Designing an antibody Fv against a DUF982 protein

The target was a DUF982 domain-containing protein from the Rhizobium/Agrobacterium group: MELWDVPIIVAGNEGGVAYTIGDSRAAIDFLLMRWPCALNHSYQTAIYVCGRSIADRNENAAAQEAFIAALSDADIAFDFMPASSQVGQAKA

The starting Fv, numbered sequentially along each chain: VH: QVQLVQSGAEVKKPGSSVKVSCKASGYTSKTDGDHWVRQAPGQGLEWIGVILPPFGITAYNQKFKGRATITADKSTSTAYMELSSLRSEDTAVYYCARHVFPEDDEDEDTVVWGQGTLVTVSS VL: QIQLTQSPSSLSASVGDRVTITCSASSSVKVIYWYQQKPGKAPKAWIYKSSILYSGVPSRFSGSGSGTDYTLTISSLQPEDFATYYCQQGGTGGGTFGGGTKVEIK

Here is the predicted structure of the unmutated complex.
């Protein structure tokens, strides 16, 4: 499984632990186990595209875009990981 | 509307394995996968894991990783959950479940549950 | 991992009573789902997105709350309402479930 070029950091609720999402596997795990919001259509798209990208690494950009769209539609704060912090990211 | 029908009750000895099936029928649109949840007698609900269509990707509750195996057969619309190295604490009703999204965005989504499969682990 | 604590774990009430069940999250969540489960049956989806009743759910049921504290209320308890009620974060099968509240009719 190939890492995303730039991981993202998803904020935890009310000072909770932030989650580093560095590949489509981590994104799917977050969507399935840590999603704090209602399931909307962008959530469904994120599950599908991230799942597809596990089988096809050419889909990693699309997977990250779909995951970010789900976060944005749910008003979940995130940021791209700074280059100085991008060393051996743990899976979320 | 999708319906989930599970295999019948099982009685197993400690150390053995069980494989529960969950057959989907009826019209289905988008779903977040075939989830498995168990409920020990008098206890709450505990998520085991999921298999995601269309690529057969699985995710597991860490408690069950290494013992639970979830698979699917697309030709029969059937998912399976196998739990190995059974112990008496694994006695529970095992459910499959789906979050089903309707074709029209304006209709309500729903969670569909199978009827449950009682697995009893005893000496 | 977010923990959901339901209280009370059980209660007894008479037909016609107002019943309130609480679901408290260990950290803020945006929505809670509720399920009704009768003995020997699978859970049924009951309330989604914290406050919206599924089709066919009687109007005596309501849901409310935000942040960490959510409630399910039955305004006038009926005999068919005895069941165990579960809250769930997020509405997926993979979401965290509360421990359940058993409602018994006196």
């Amino acid at each position: 499984m190939e890492l995303w070029d730039v991981p993202i950091i998803v904020a935890g609720n009310e000072g909770g632990v932030a989650y580093t999402i560095g590949d489509s596997r981590a994104a799917i795990d977050f969507l399935l186990m840590r999603w704090p919001c209602a399931l909307n259509h962008s959530y469904q798209t994120a599950i599908y595209v991230c799942g597809r990208s596990i089988a096809d690494r050419n889909e990693n950009a699309a997977a990250q875009e779909a995951f970010i769209a789900a976060l944005s539609d749910a008003d979940i704060a995130f940021d791209f990981m700074p280059a100085s912090s991008q060393v051996g990211q743990a899976k979320a | 509307q999708v319906q989930l029908v599970q295999s019948g009750a099982e009685v197993k000895k400690p150390g053995s394995s069980v494989k529960v099936s969950c057959k989907a029928s009826g019209y289905t649109s988008k779903t977040d996968g075939d989830h498995w949840v168990r409920q020990a007698p008098g206890q709450g609900l505990e998520w085991i894991g999921v298999i995601l269509p269309p690529f057969g990707i699985t995710a597991y509750n860490q408690k069950f990783k290494g013992r639970a195996t979830i698979t699917a057969d697309k030709s029969t619309s059937t998912a399976y959950m196998e739990l190995s190295s059974l112990r008496s604490e694994d006695t529970a009703v095992y459910y499959c479940a789906r979050h089903v999204f309707p074709e029209d965005d304006e209709d309500e989504d729903t969670v569909v549950w199978g009827q449950g499969t009682l697995v009893t682990v005893s000496s | 991992q977010i923990q959901l604590t339901q209280s009370p774990s059980s209660l007894s009430a008479s037909v016609g009573d107002r019943v309130t069940i609480t679901c408290s999250a260990s950290s803020s969540v945006k929505v809670i789902y509720w399920y009704q489960q009768k003995p020997g049956k699978a859970p049924k989806a009951w309330i989604y997105k914290s406050s919206i009743l599924y089709s066919g759910v009687p109007s005596r049921f309501s849901g409310s709350g935000s942040g960490t504290d959510y409630t399910l209320t039955i305004s006038s308890l009926q005999p068919e309402d005895f069941a165990t009620y579960y809250c769930q974060q997020g509405g997926t099968g993979g979401g965290t479930f509360g421990g359940g509240t058993k409602v018994e009719i006196k």

The structures and binding effects are computed, not measured, and may be mistaken.

1. Where VL V31→I and VL Q89→L were made, predicted affinity was preserved. VL I31 kept valine's backbone hydrogen bond to target P36 and its packing against target C37 and A38. VL L89 gave up glutamine's hydrogen bond to the target W35 backbone. Elsewhere, VH D32 met target L39, while VH K30 left target Q44 and VL K49 left target A38. The starting Fv remained the template.

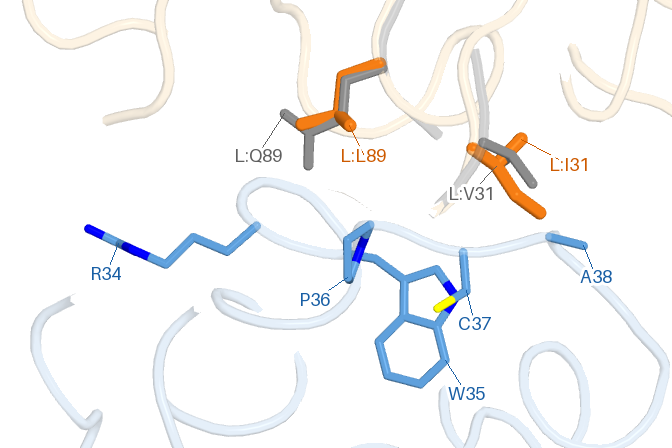
VL V31→I and Q89→L beside target R34 to A38, with old side chains gray, new ones orange and target residues blue. Here and below, any dashes link polar atoms that lie close in one sampled model; the text follows the consensus of the predictions, so the two can differ.

2. With VH T58→D and VL K30→W introduced, predicted affinity fell. The VH T58 backbone had hydrogen-bonded to target R25, while VL K30 had lain against target C37 and bonded to the target backbone at P36, A74 and D75. This candidate could not be placed reliably, and neither swap could be blamed alone. Both were dropped.

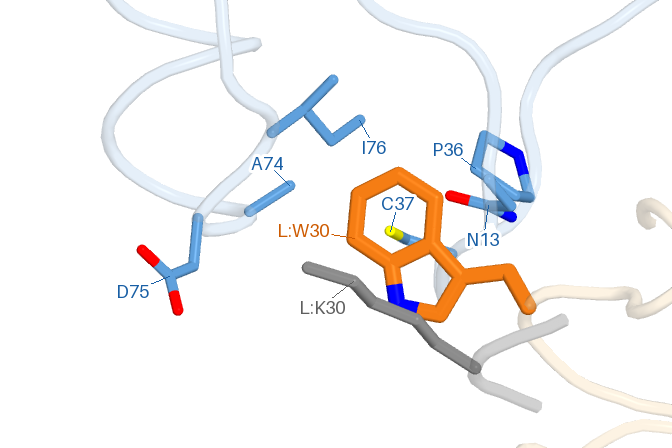
VL K30→W laid onto the template's pose, near target P36, C37, A74 and D75.

3. For VH E106→D, the predicted trend in binding was flat. Neither acid made lasting contact with the target from this CDR-H3 position, so removing one methylene while keeping the charge plausibly mattered little. The template stood.

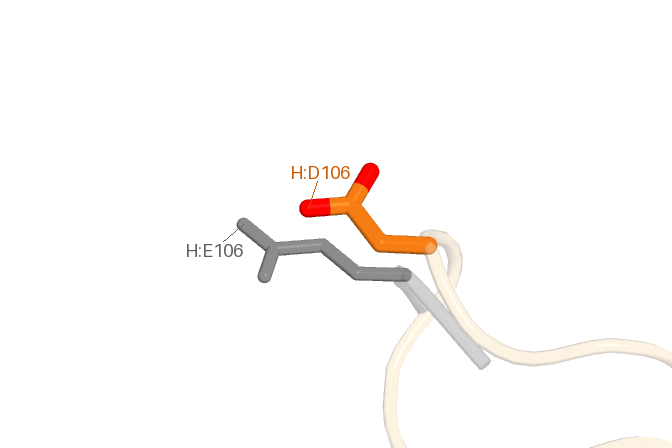
VH E106→D, with no target residue near enough to draw.

4. Modelled binding after VL V29→Y remained comparable. Valine had only grazed target N13 and P36 from CDR-L1, and tyrosine, for all its extra surface, found no stable partner. The swap was not kept.

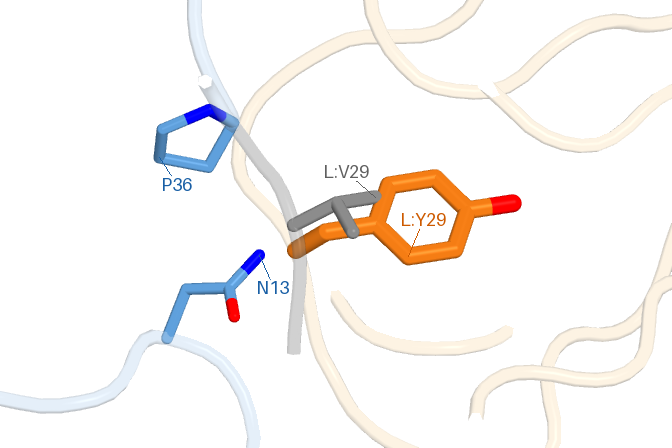
VL V29→Y with target N13 and P36.

5. Adding VL Y33→T was predicted to tighten binding. The CDR-L1 tyrosine had brushed target A38 and L39, whereas threonine made no persistent contact. The gains appeared in CDR-H3, where VH F101 reached target N40 and the VH P102 backbone hydrogen-bonded to target H41. Removing the bulky ring may have let that loop settle against the target. This candidate became the template.

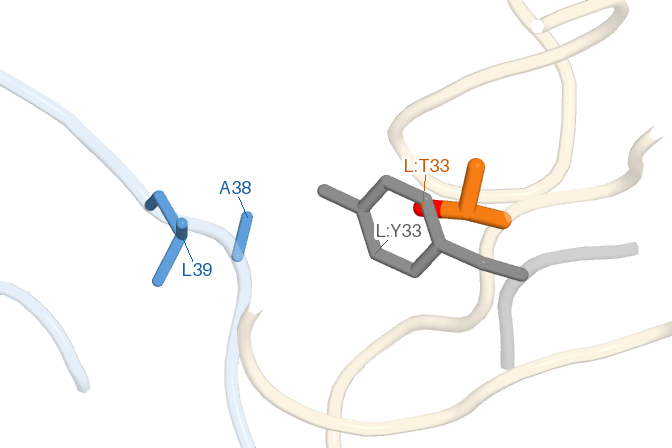
VL Y33→T with target A38 and L39.

6. If I had to sum up the prediction for VL K30→L and VL V31→M in a word, it'd be worse. Leucine lost lysine's hydrogen bonds to target P36 and D75, lying instead against target G12 and F30 with a backbone bond to target N13. Methionine traded valine's contacts at target C37 and A38 for P36. The Fv shifted, gaining some contacts elsewhere but parting VH F101 from target N40. I suspect the original CDR-L1 pair helped hold the pose, and the template retained it.

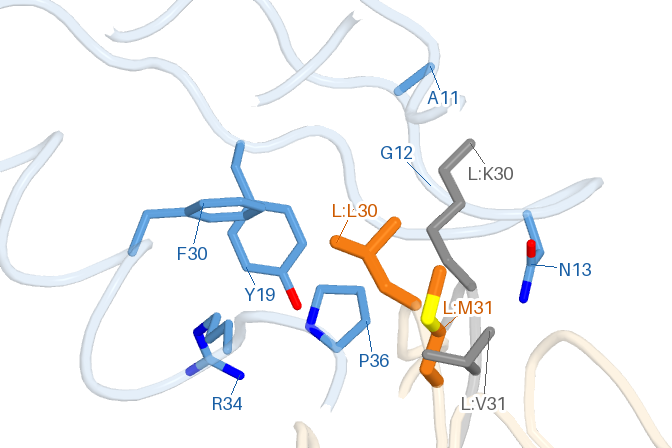
VL K30→L and V31→M near target G12, N13, F30 and P36, with the template laid onto the new pose.

7. Where VH F55→R was made, predicted affinity climbed. The CDR-H2 phenylalanine had rested on Y48, G51 and R52 of a target helix. Arginine lay along target R52 and hydrogen-bonded to its backbone, while VH P53 and P54 came against target Y48 and R52, respectively. A flexible chain with a hydrogen-donating tip may suit this spot better than a ring, despite the like charges. The swap entered the template.

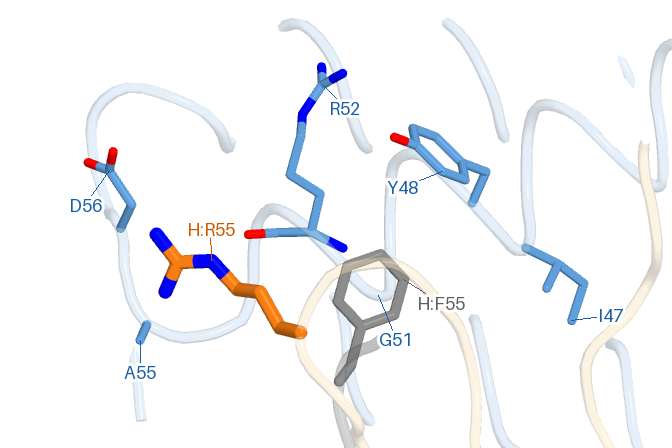
VH F55→R with target Y48, G51, R52 and their neighbours.

8. With VH P102→K introduced, computed affinity fell. Lysine kept the backbone hydrogen bond to target H41, but VH D105 lost its own bond to that histidine's backbone. Proline restricts the main chain and may have helped shape CDR-H3, although the added charge could also have mattered. The proline stayed.

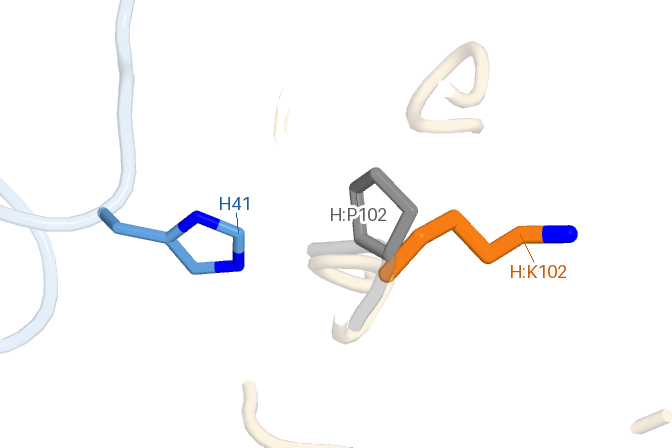
VH P102→K beside target H41.

9. For VH P53→Y, the predicted trend in binding was steeply downward. Proline had packed against target Y48, and the tyrosine candidate gave no trustworthy pose. A large ring might have crowded that target residue or reshaped CDR-H2, but there were no new contacts to check this against. The swap was discarded.

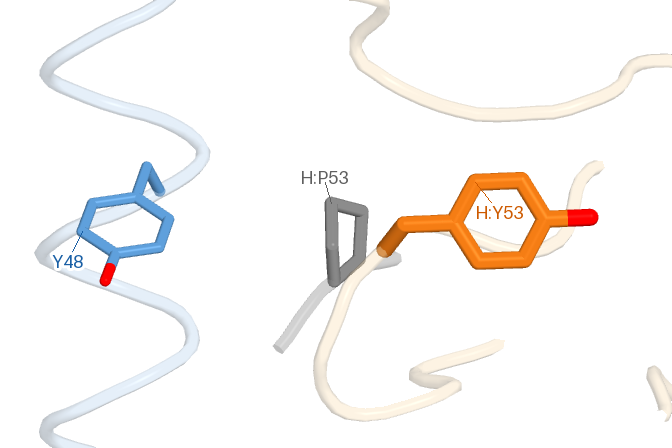
VH P53→Y beside target Y48.

10. Modelled binding after VL G91→D deteriorated sharply. This CDR-L3 glycine had only skimmed target L32, L39 and Y43, and no reliable complex emerged with aspartate. My reading was that a charged side chain fitted poorly so near these largely nonpolar residues, or that the loop needed glycine's backbone freedom. The template kept glycine.

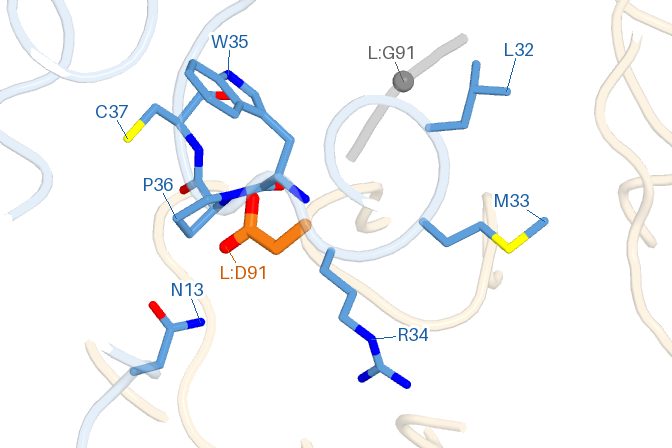
VL G91→D laid onto the template's pose, near target N13 and L32 to C37.

11. Adding VH E106→D and VH D109→A was predicted to make binding tighter. VH position 106 still had no stable partner. VH D109 had scarcely reached target L39, but alanine packed against it and formed a backbone-to-backbone hydrogen bond with it. VH E108 also met target A38, although VH D105 lost its bond to target H41. A methyl suits a leucine neighbour better than a carboxylate does, and VH E106→D alone had been neutral on an earlier template, so alanine probably mattered more, though it was never tested alone. Both swaps were carried forward.

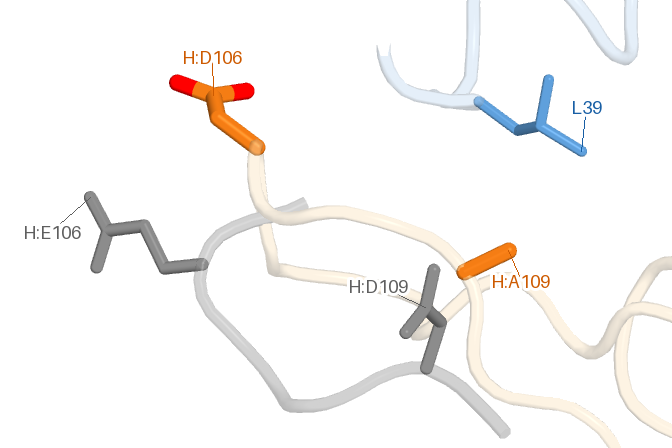
VH D109→A and E106→D with target L39.

12. In a word, the prediction for VH P102→T was neutral. Threonine lost the backbone hydrogen bond to target H41, and VH F101 also slipped off that histidine. The contacts did not explain why this was tolerated when lysine was not, but proline's rigidity was apparently dispensable. The template was unchanged.

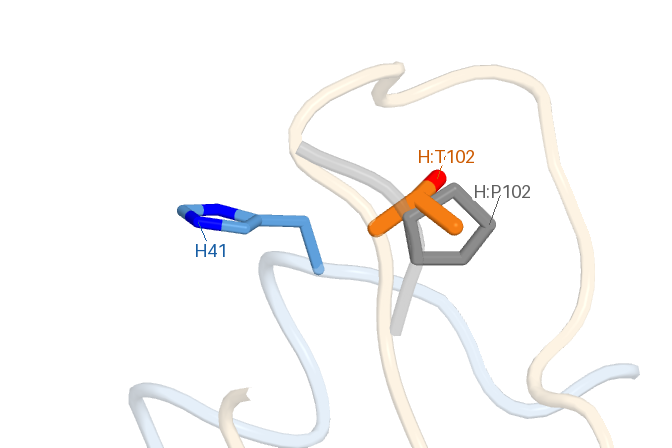
VH P102→T beside target H41.

13. Where VH R55→F and VH D105→S were made, predicted affinity dropped. Arginine's packing on target R52 gave way to a glancing contact between phenylalanine and target A55. Serine made a backbone hydrogen bond to target H41, which aspartate had only brushed, and VL V31 regained its backbone bond to target P36. Those gains seemingly did not compensate, and the pair was set aside.

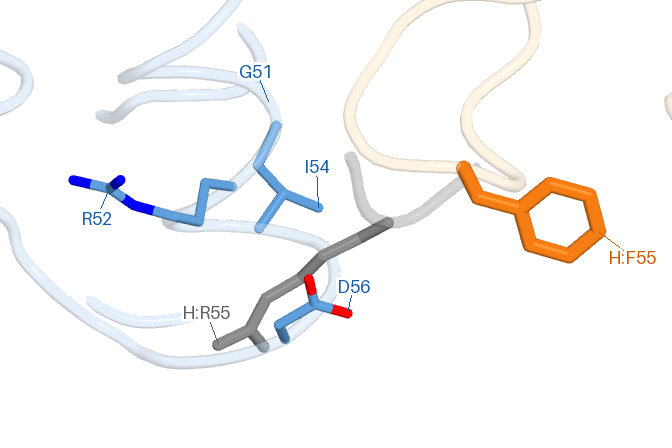
VH R55→F with target G51, R52, I54 and D56.

14. With VH D105→S and VH E108→D introduced, computed affinity held steady. Serine again turned a marginal contact with target H41 into a backbone hydrogen bond, and the shorter acid at VH 108 still reached target A38. The extra bond brought no evident net benefit, so neither swap was adopted.

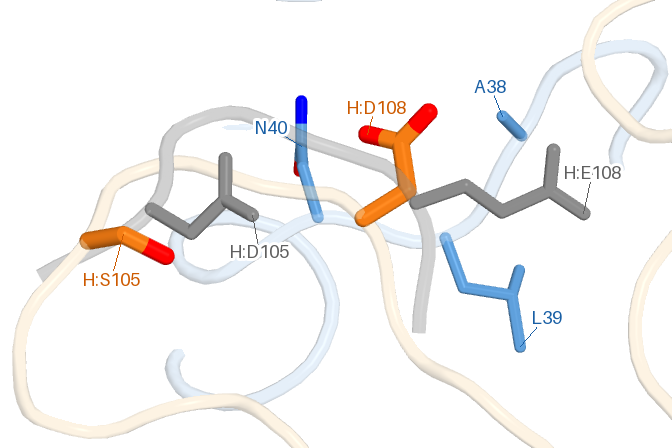
VH E108→D and D105→S with target A38, L39 and N40.

15. For VH R55→F alone, the predicted direction of binding was downward. Arginine had lain against target R52, whereas phenylalanine held no lasting contact. This supported candidate 7 and suggested that the same reversion accounted for the loss in candidate 13. Arginine stayed.

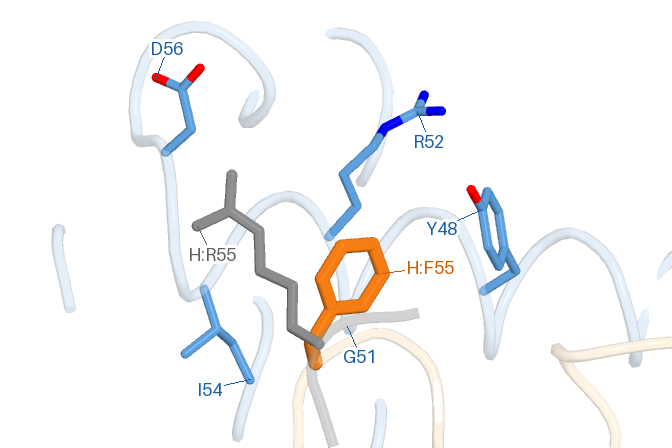
VH R55→F with target Y48, G51, R52, I54 and D56.

The best design was candidate 11, carrying VL Y33→T, VH F55→R, VH E106→D and VH D109→A. Its interface was modelled with confidence, and it was predicted to bind far better than the starting Fv.

Its sequence: VH: QVQLVQSGAEVKKPGSSVKVSCKASGYTSKTDGDHWVRQAPGQGLEWIGVILPPRGITAYNQKFKGRATITADKSTSTAYMELSSLRSEDTAVYYCARHVFPEDDDDEATVVWGQGTLVTVSS VL: QIQLTQSPSSLSASVGDRVTITCSASSSVKVITWYQQKPGKAPKAWIYKSSILYSGVPSRFSGSGSGTDYTLTISSLQPEDFATYYCQQGGTGGGTFGGGTKVEIK

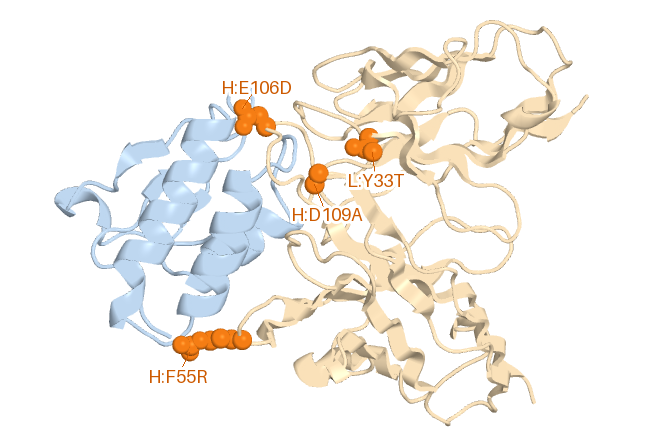
The whole final complex, with the target pale blue, the Fv pale orange and side chains that differ from the start as orange spheres.

Taken together, the predictions favored a binder that covered both the target's helices and its loop from R34 to N40. On the helices, nonpolar VH W47, V50, L52 and I57 met target M33, L32, I47 and G51, respectively, though none was varied. Beside them, the models preferred proline to tyrosine at VH 53, against target Y48, and arginine to phenylalanine at VH 55, against target R52.

On the loop, target L39 was the focus, contacted by VH H99, the aromatic VH F101 and the small, uncharged VH A109. Nearby, compact threonine was favored over tyrosine at VL 33. VL K30 and Q89 offered hydrogen bonds to the target backbone, although the glutamine appeared replaceable, and valine or isoleucine at VL 31 covered target C37 and A38. The predictions argued most strongly against tyrosine at VH 53 and aspartate at VL 91, and also against lysine at VH 102 and both paired swaps that put a hydrophobic residue in place of VL K30.